Scientist: The target is Redoxin from Halorubrum: MTLDTVDAPGSCDGEVTLPAPDRPTFVDFFGTWCPPCAEQMPALAEAHDRIGDEVLFVSVTTEPVGEAVSEETVAEWWRENDGDWLVAADVSAELAARLNVGSYPSARAVDASGRVRWATSGTHTTEEFIEGIRQALDG

The starting minibinder is: RYFLDRNSPKYRRYRRRLRRQARYLIRKYRRNRGDRDIARRLLLRLRILRKQARRYFGDDEIFDEVLN

All structures and binding effects discussed here are predicted rather than measured.

Binder Arg15, in the first helix, has no lasting target contact. What consequence does R15F have for binding?

Colleague: Predicted binding becomes stronger, and this candidate becomes the baseline. Phe15 makes no lasting contact either, and binder Tyr14 stops packing against target Trp77, so the contacts don't explain the gain.

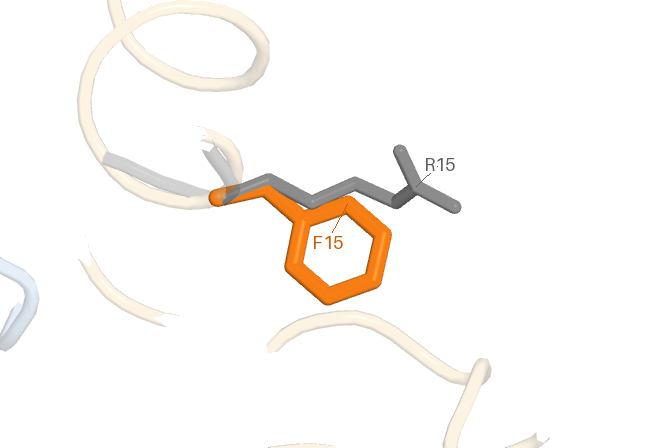
R15F, with the old side chain gray and the new one orange; target residues, blue in close-ups, are too distant to appear here. In every panel, a dashed line is a polar contact in that particular model; the description keeps to bonds found in a majority of the models.

Scientist: Binder Tyr2, in a loop, rests against target Pro35, Pro36 and Glu39. Is it true that Y2L would leave binding unaffected?

Colleague: Yes, essentially unaffected in the prediction, so the baseline stays. Leu2 only grazes Glu39, suggesting that the ring's contacts are dispensable.

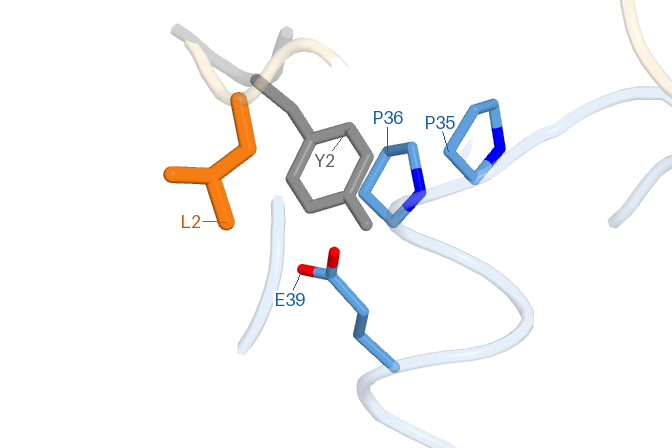
Y2L with target Pro35, Pro36 and Glu39.

Scientist: Tyr24, in the binder's first helix, lies against target Pro64, Glu67 and Ala68. Tell me plainly whether Y24F helps or harms.

Colleague: Neither, really, as modelled, and Tyr24 stays. Phenylalanine covers the same stretch of target loop, so the hydroxyl probably adds little.

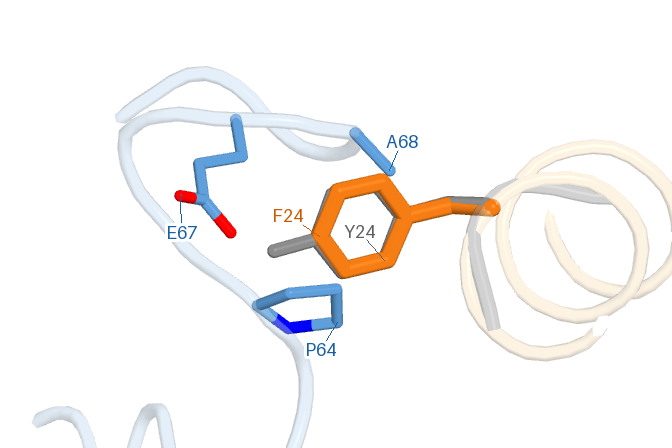
Y24F with target Pro64, Glu67 and Ala68.

Scientist: On that helix, binder Tyr14 touches target Trp33, Cys34, Pro35 and Ala38 and hydrogen-bonds to Trp77. Identify the impact of Y14L.

Colleague: Computed binding strength decreases sharply, and the candidate cannot be reliably placed on the target. Leucine lacks both the broad ring and the hydroxyl, which probably let tyrosine cover this largely nonpolar patch while bonding to Trp77.

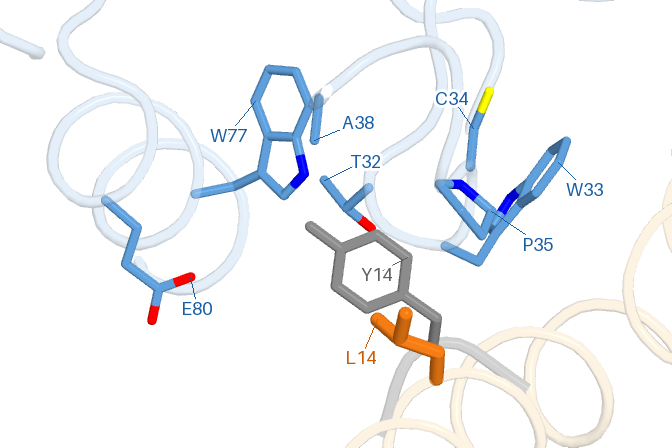
Y14L with target residues including Trp33, Cys34, Pro35 and Trp77.

Scientist: A turn along, binder Leu18 leans on target Trp33. Does L18F leave binding better or worse than the baseline?

Colleague: Far worse, by prediction, with no trustworthy bound arrangement to inspect. The space beside Trp33 may fit leucine but not a larger, rigid ring.

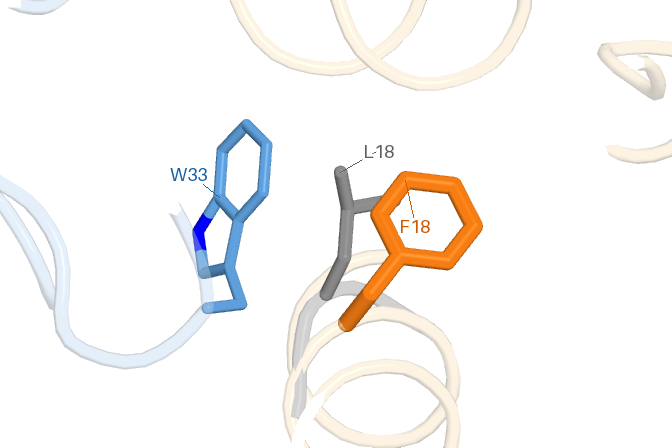
L18F with target Trp33.

Scientist: Back to binder Tyr24, against target Pro64, Glu67 and Ala68. Would the binder bind better or worse after Y24N?

Colleague: Worse, the prediction says. Asn24 still touches Pro64 and Ala68 and hydrogen-bonds to Glu67. Binder Lys28 gains a salt bridge to target Glu67, binder Gln21 a hydrogen bond to target Trp33, and binder Tyr14 packing against target Trp77. Since phenylalanine is tolerated, these additions apparently cannot replace an aromatic face against the loop.

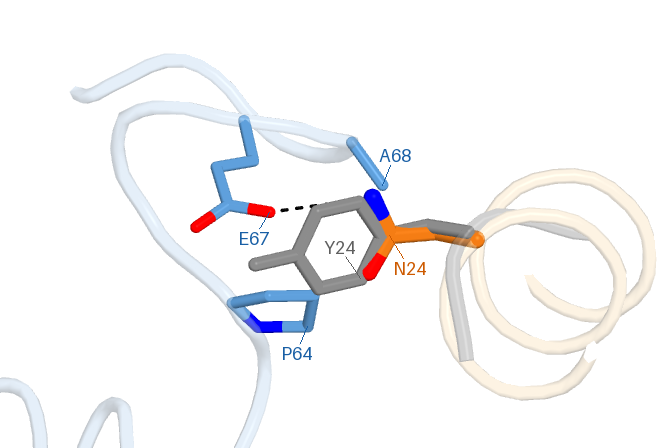
Y24N with target Pro64, Glu67 and Ala68.

Scientist: Binder Ile48, in the second helix, sits against target Gly102. What does I48L do to binding?

Colleague: Modelled binding becomes much weaker. Leu48 still meets Gly102, but binder Arg45 loses its packing with target Ser92, and binder Gln52 its hydrogen bond to the backbone of target Tyr104. Moving the side chain's branch point may shift how this helix sits.

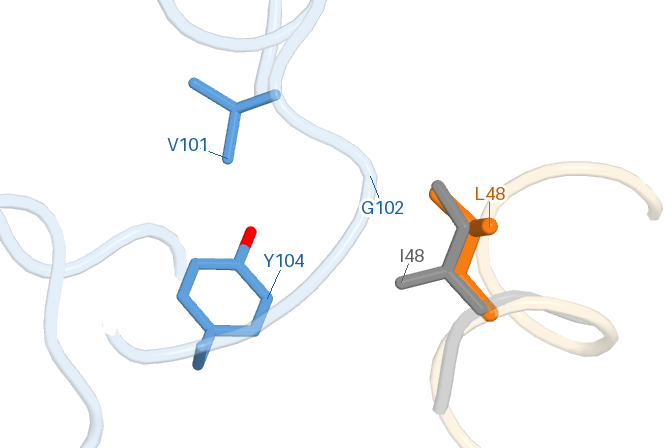
I48L with target Val101, Gly102 and Tyr104.

Scientist: Binder Arg20, in the first helix, touches target Ala68. Is it true that R20Y would make no difference?

Colleague: No, binding is expected to drop steeply. Tyr20 keeps that contact, and binder Gln21 gains hydrogen bonds to target Trp33 and Glu63 and contact with Val69, while binder Tyr56 leaves Trp33. That hardly explains the drop; perhaps arginine's charge suits this acidic target loop.

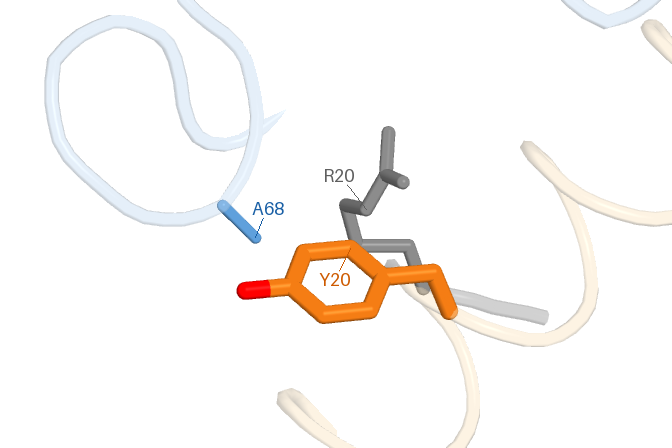
R20Y with target Ala68.

Scientist: Take binder Tyr2 again, against target Pro35, Pro36 and Glu39. Does Y2S help or harm?

Colleague: It harms predicted binding greatly. Ser2 only brushes Pro35 and Glu39, and binder Tyr56 loses contact with target Trp33. Leucine also gives up most of the ring's contacts, so the trouble may be how a small polar residue affects the binder's loop.

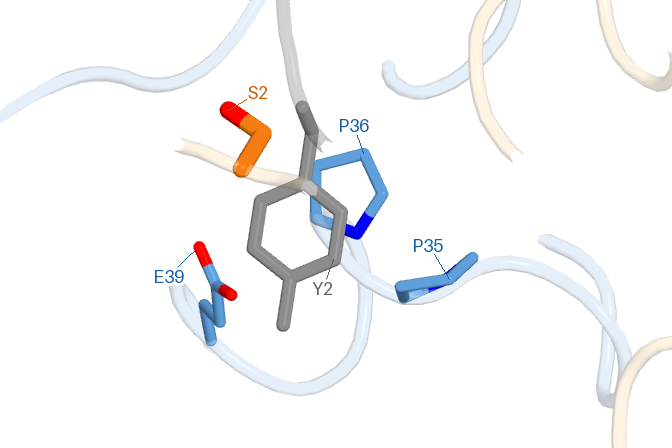
Y2S with target Pro35, Pro36 and Glu39.

Scientist: Binder Arg17, in the first helix, hydrogen-bonds to the backbone of target Thr32 and lies along Thr32, Trp33 and Thr73. What is the impact of R17H?

Colleague: Computed binding strength falls a long way, and no dependable bound structure emerges. Histidine is shorter and mostly neutral, and probably cannot match arginine's reach to that backbone.

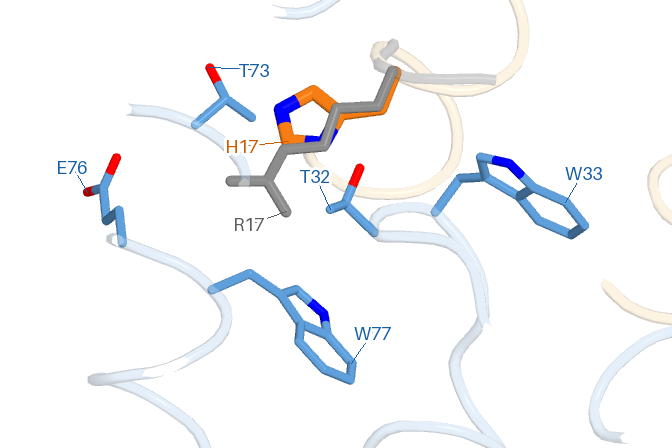
R17H with target residues including Thr32, Trp33 and Thr73.

Scientist: Y2P also removes the binder's ring from target Pro35, Pro36 and Glu39. Tell me whether it binds better or worse than the baseline.

Colleague: Neither; predicted binding looks about equal, and Tyr2 stays. Proline makes no persistent target contact, so this position seems not to need one. Proline and leucine may both preserve a loop shape that serine does not.

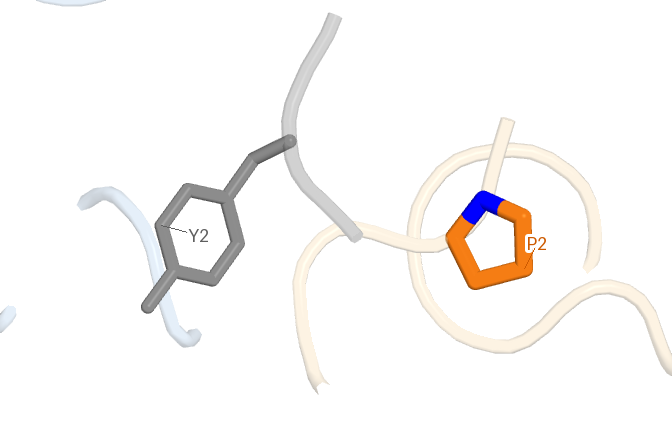
Y2P, with the old binder laid onto the new pose and no target residue near enough to draw.

Scientist: Binder Gln21, in the first helix, nestles against target Glu63 and Pro64. Would binding be better or worse after Q21K?

Colleague: Much worse in the prediction, which leaves the binder's placement uncertain. Lysine might seem a natural partner for Glu63, but the site may need a neutral amide that can both donate and accept hydrogen bonds.

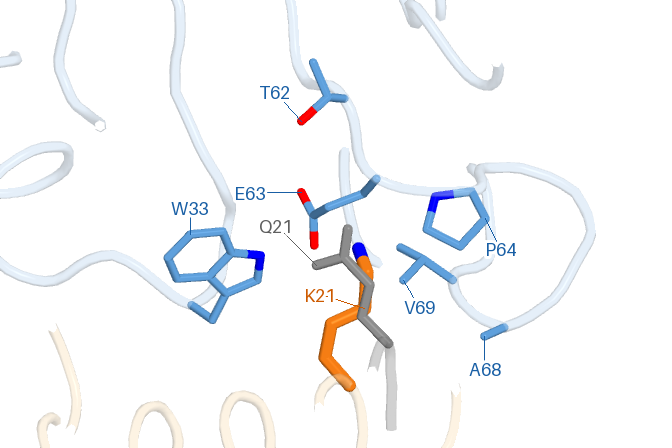
Q21K with target residues including Trp33, Glu63, Pro64 and Val69.

Scientist: Binder Gln52, in the second helix, touches target Trp33 and Ser103 and hydrogen-bonds to the backbone of Tyr104. What consequence does Q52I have?

Colleague: Predicted binding becomes stronger, and Q52I joins R15F in the baseline. Ile52 packs against target Trp33 and Cys34. Binder Tyr14 regains its packing with target Trp77, and binder Gln21 hydrogen-bonds to target Trp33 and Glu63. Meanwhile, binder Arg20 leaves target Ala68, and binder Arg45 loses its backbone hydrogen bond to target Thr62 and its contact with Ser92. A hydrophobic side chain beside Trp33 and Cys34 plausibly outweighs the lost polar contacts.

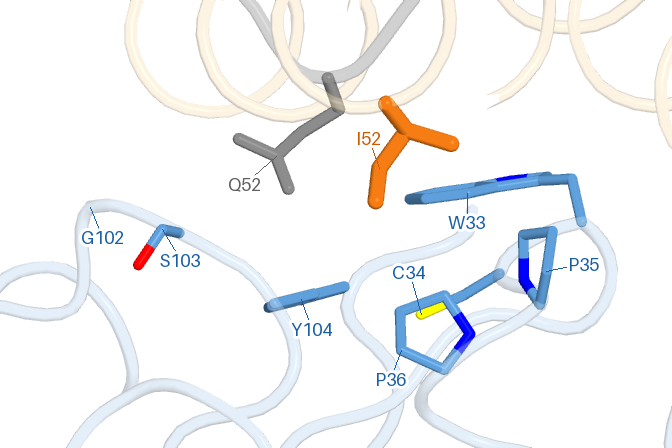
Q52I with target residues including Trp33, Cys34, Ser103 and Tyr104.

Scientist: Binder Lys10, in the first helix, just skims target Ala38. Is it true that K10E would leave binding unaffected?

Colleague: Yes, essentially, as computed, so the baseline keeps Lys10. Glu10 has no stable target contact, although binder Ile48 gains one with target Ser103. The position is probably too peripheral for its charge to matter much.

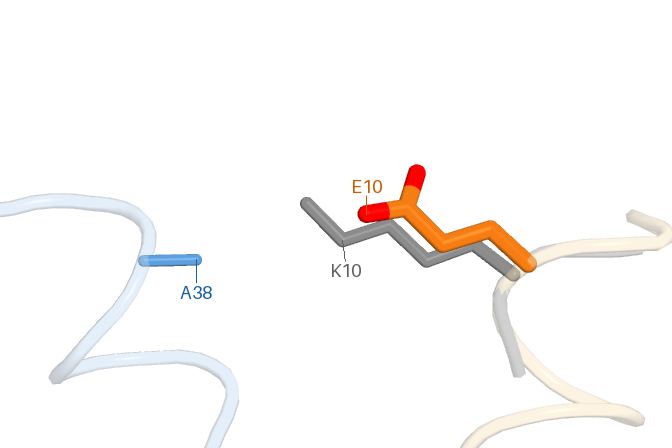
K10E with target Ala38.

Scientist: Binder Leu4, in the loop, rests on target Pro35. Plainly, does L4I help or harm?

Colleague: Neither, by prediction, and Leu4 stays. Isoleucine also rests on Pro35, which seems to accept either hydrophobic shape.

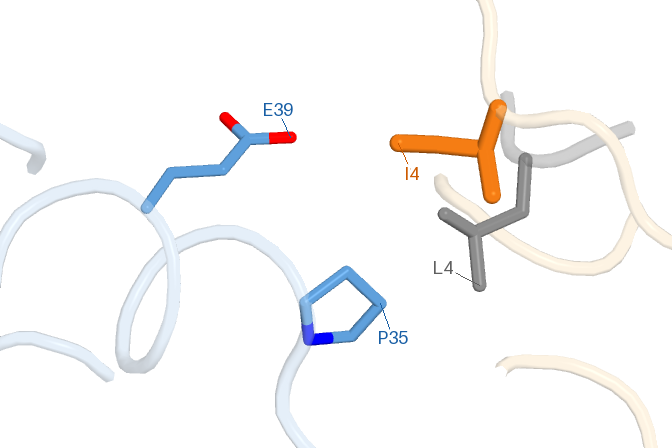
L4I with target Pro35 and Glu39.

Scientist: Binder Tyr11, in the first helix, makes no sustained target contact. Identify the impact of Y11G.

Colleague: Modelled binding strength is about unchanged, and the substitution is not kept. Gly11 makes no sustained contact either, which probably explains the tolerance, though glycine generally makes helices less stable.

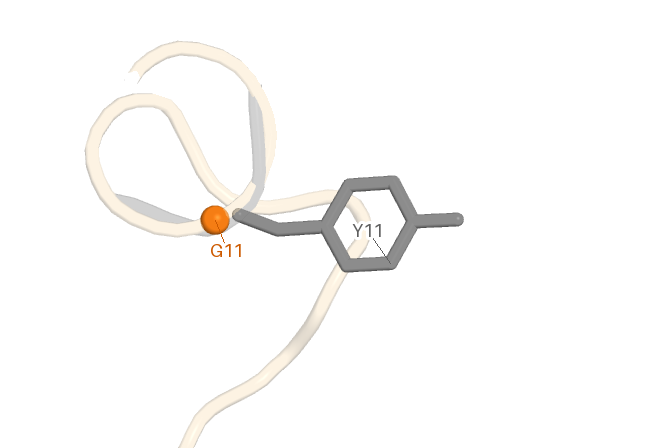
Y11G, with no target residue near enough to draw.

Scientist: Which candidate is best overall?

Colleague: The one carrying R15F/Q52I, which is predicted to bind better than the starting design and has a confidently modelled interface: RYFLDRNSPKYRRYFRRLRRQARYLIRKYRRNRGDRDIARRLLLRLRILRKIARRYFGDDEIFDEVLN

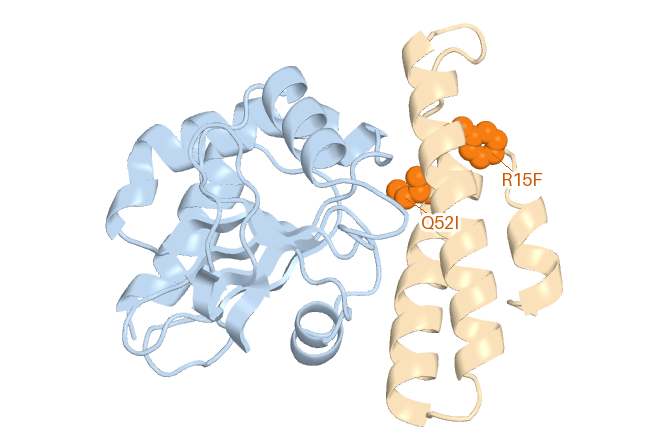
The final complex, with the target pale blue, the binder pale orange and the R15F/Q52I side chains as orange spheres.

Scientist: What does this target want from a binder?

Colleague: The predictions favor hydrophobic cover over target Trp33 to Pro36. Binder Leu18, Ile48, Leu49 and Ile52 surround Trp33, while binder Leu4, Tyr56 and Phe57 meet Pro35. Binder Tyr14 spans both and hydrogen-bonds to target Trp77. Shape matters: isoleucine is favored over leucine at binder position 48, and leucine over phenylalanine at 18.

Around that patch, they favor binder Arg17 reaching the backbone of target Thr32, binder Gln21 bonding to target Trp33 and Glu63, and an aromatic ring at binder position 24 against target Pro64. Binder Phe15 and Arg20 are also preferred, for reasons the contacts leave open.

They disfavor leucine at binder position 14, histidine at 17, tyrosine at 20, lysine at 21, asparagine at 24 and serine at 2, whereas positions 4, 10 and 11 tolerate the substitutions tried. Extra hydrogen bonds alone are no assurance of stronger predicted binding.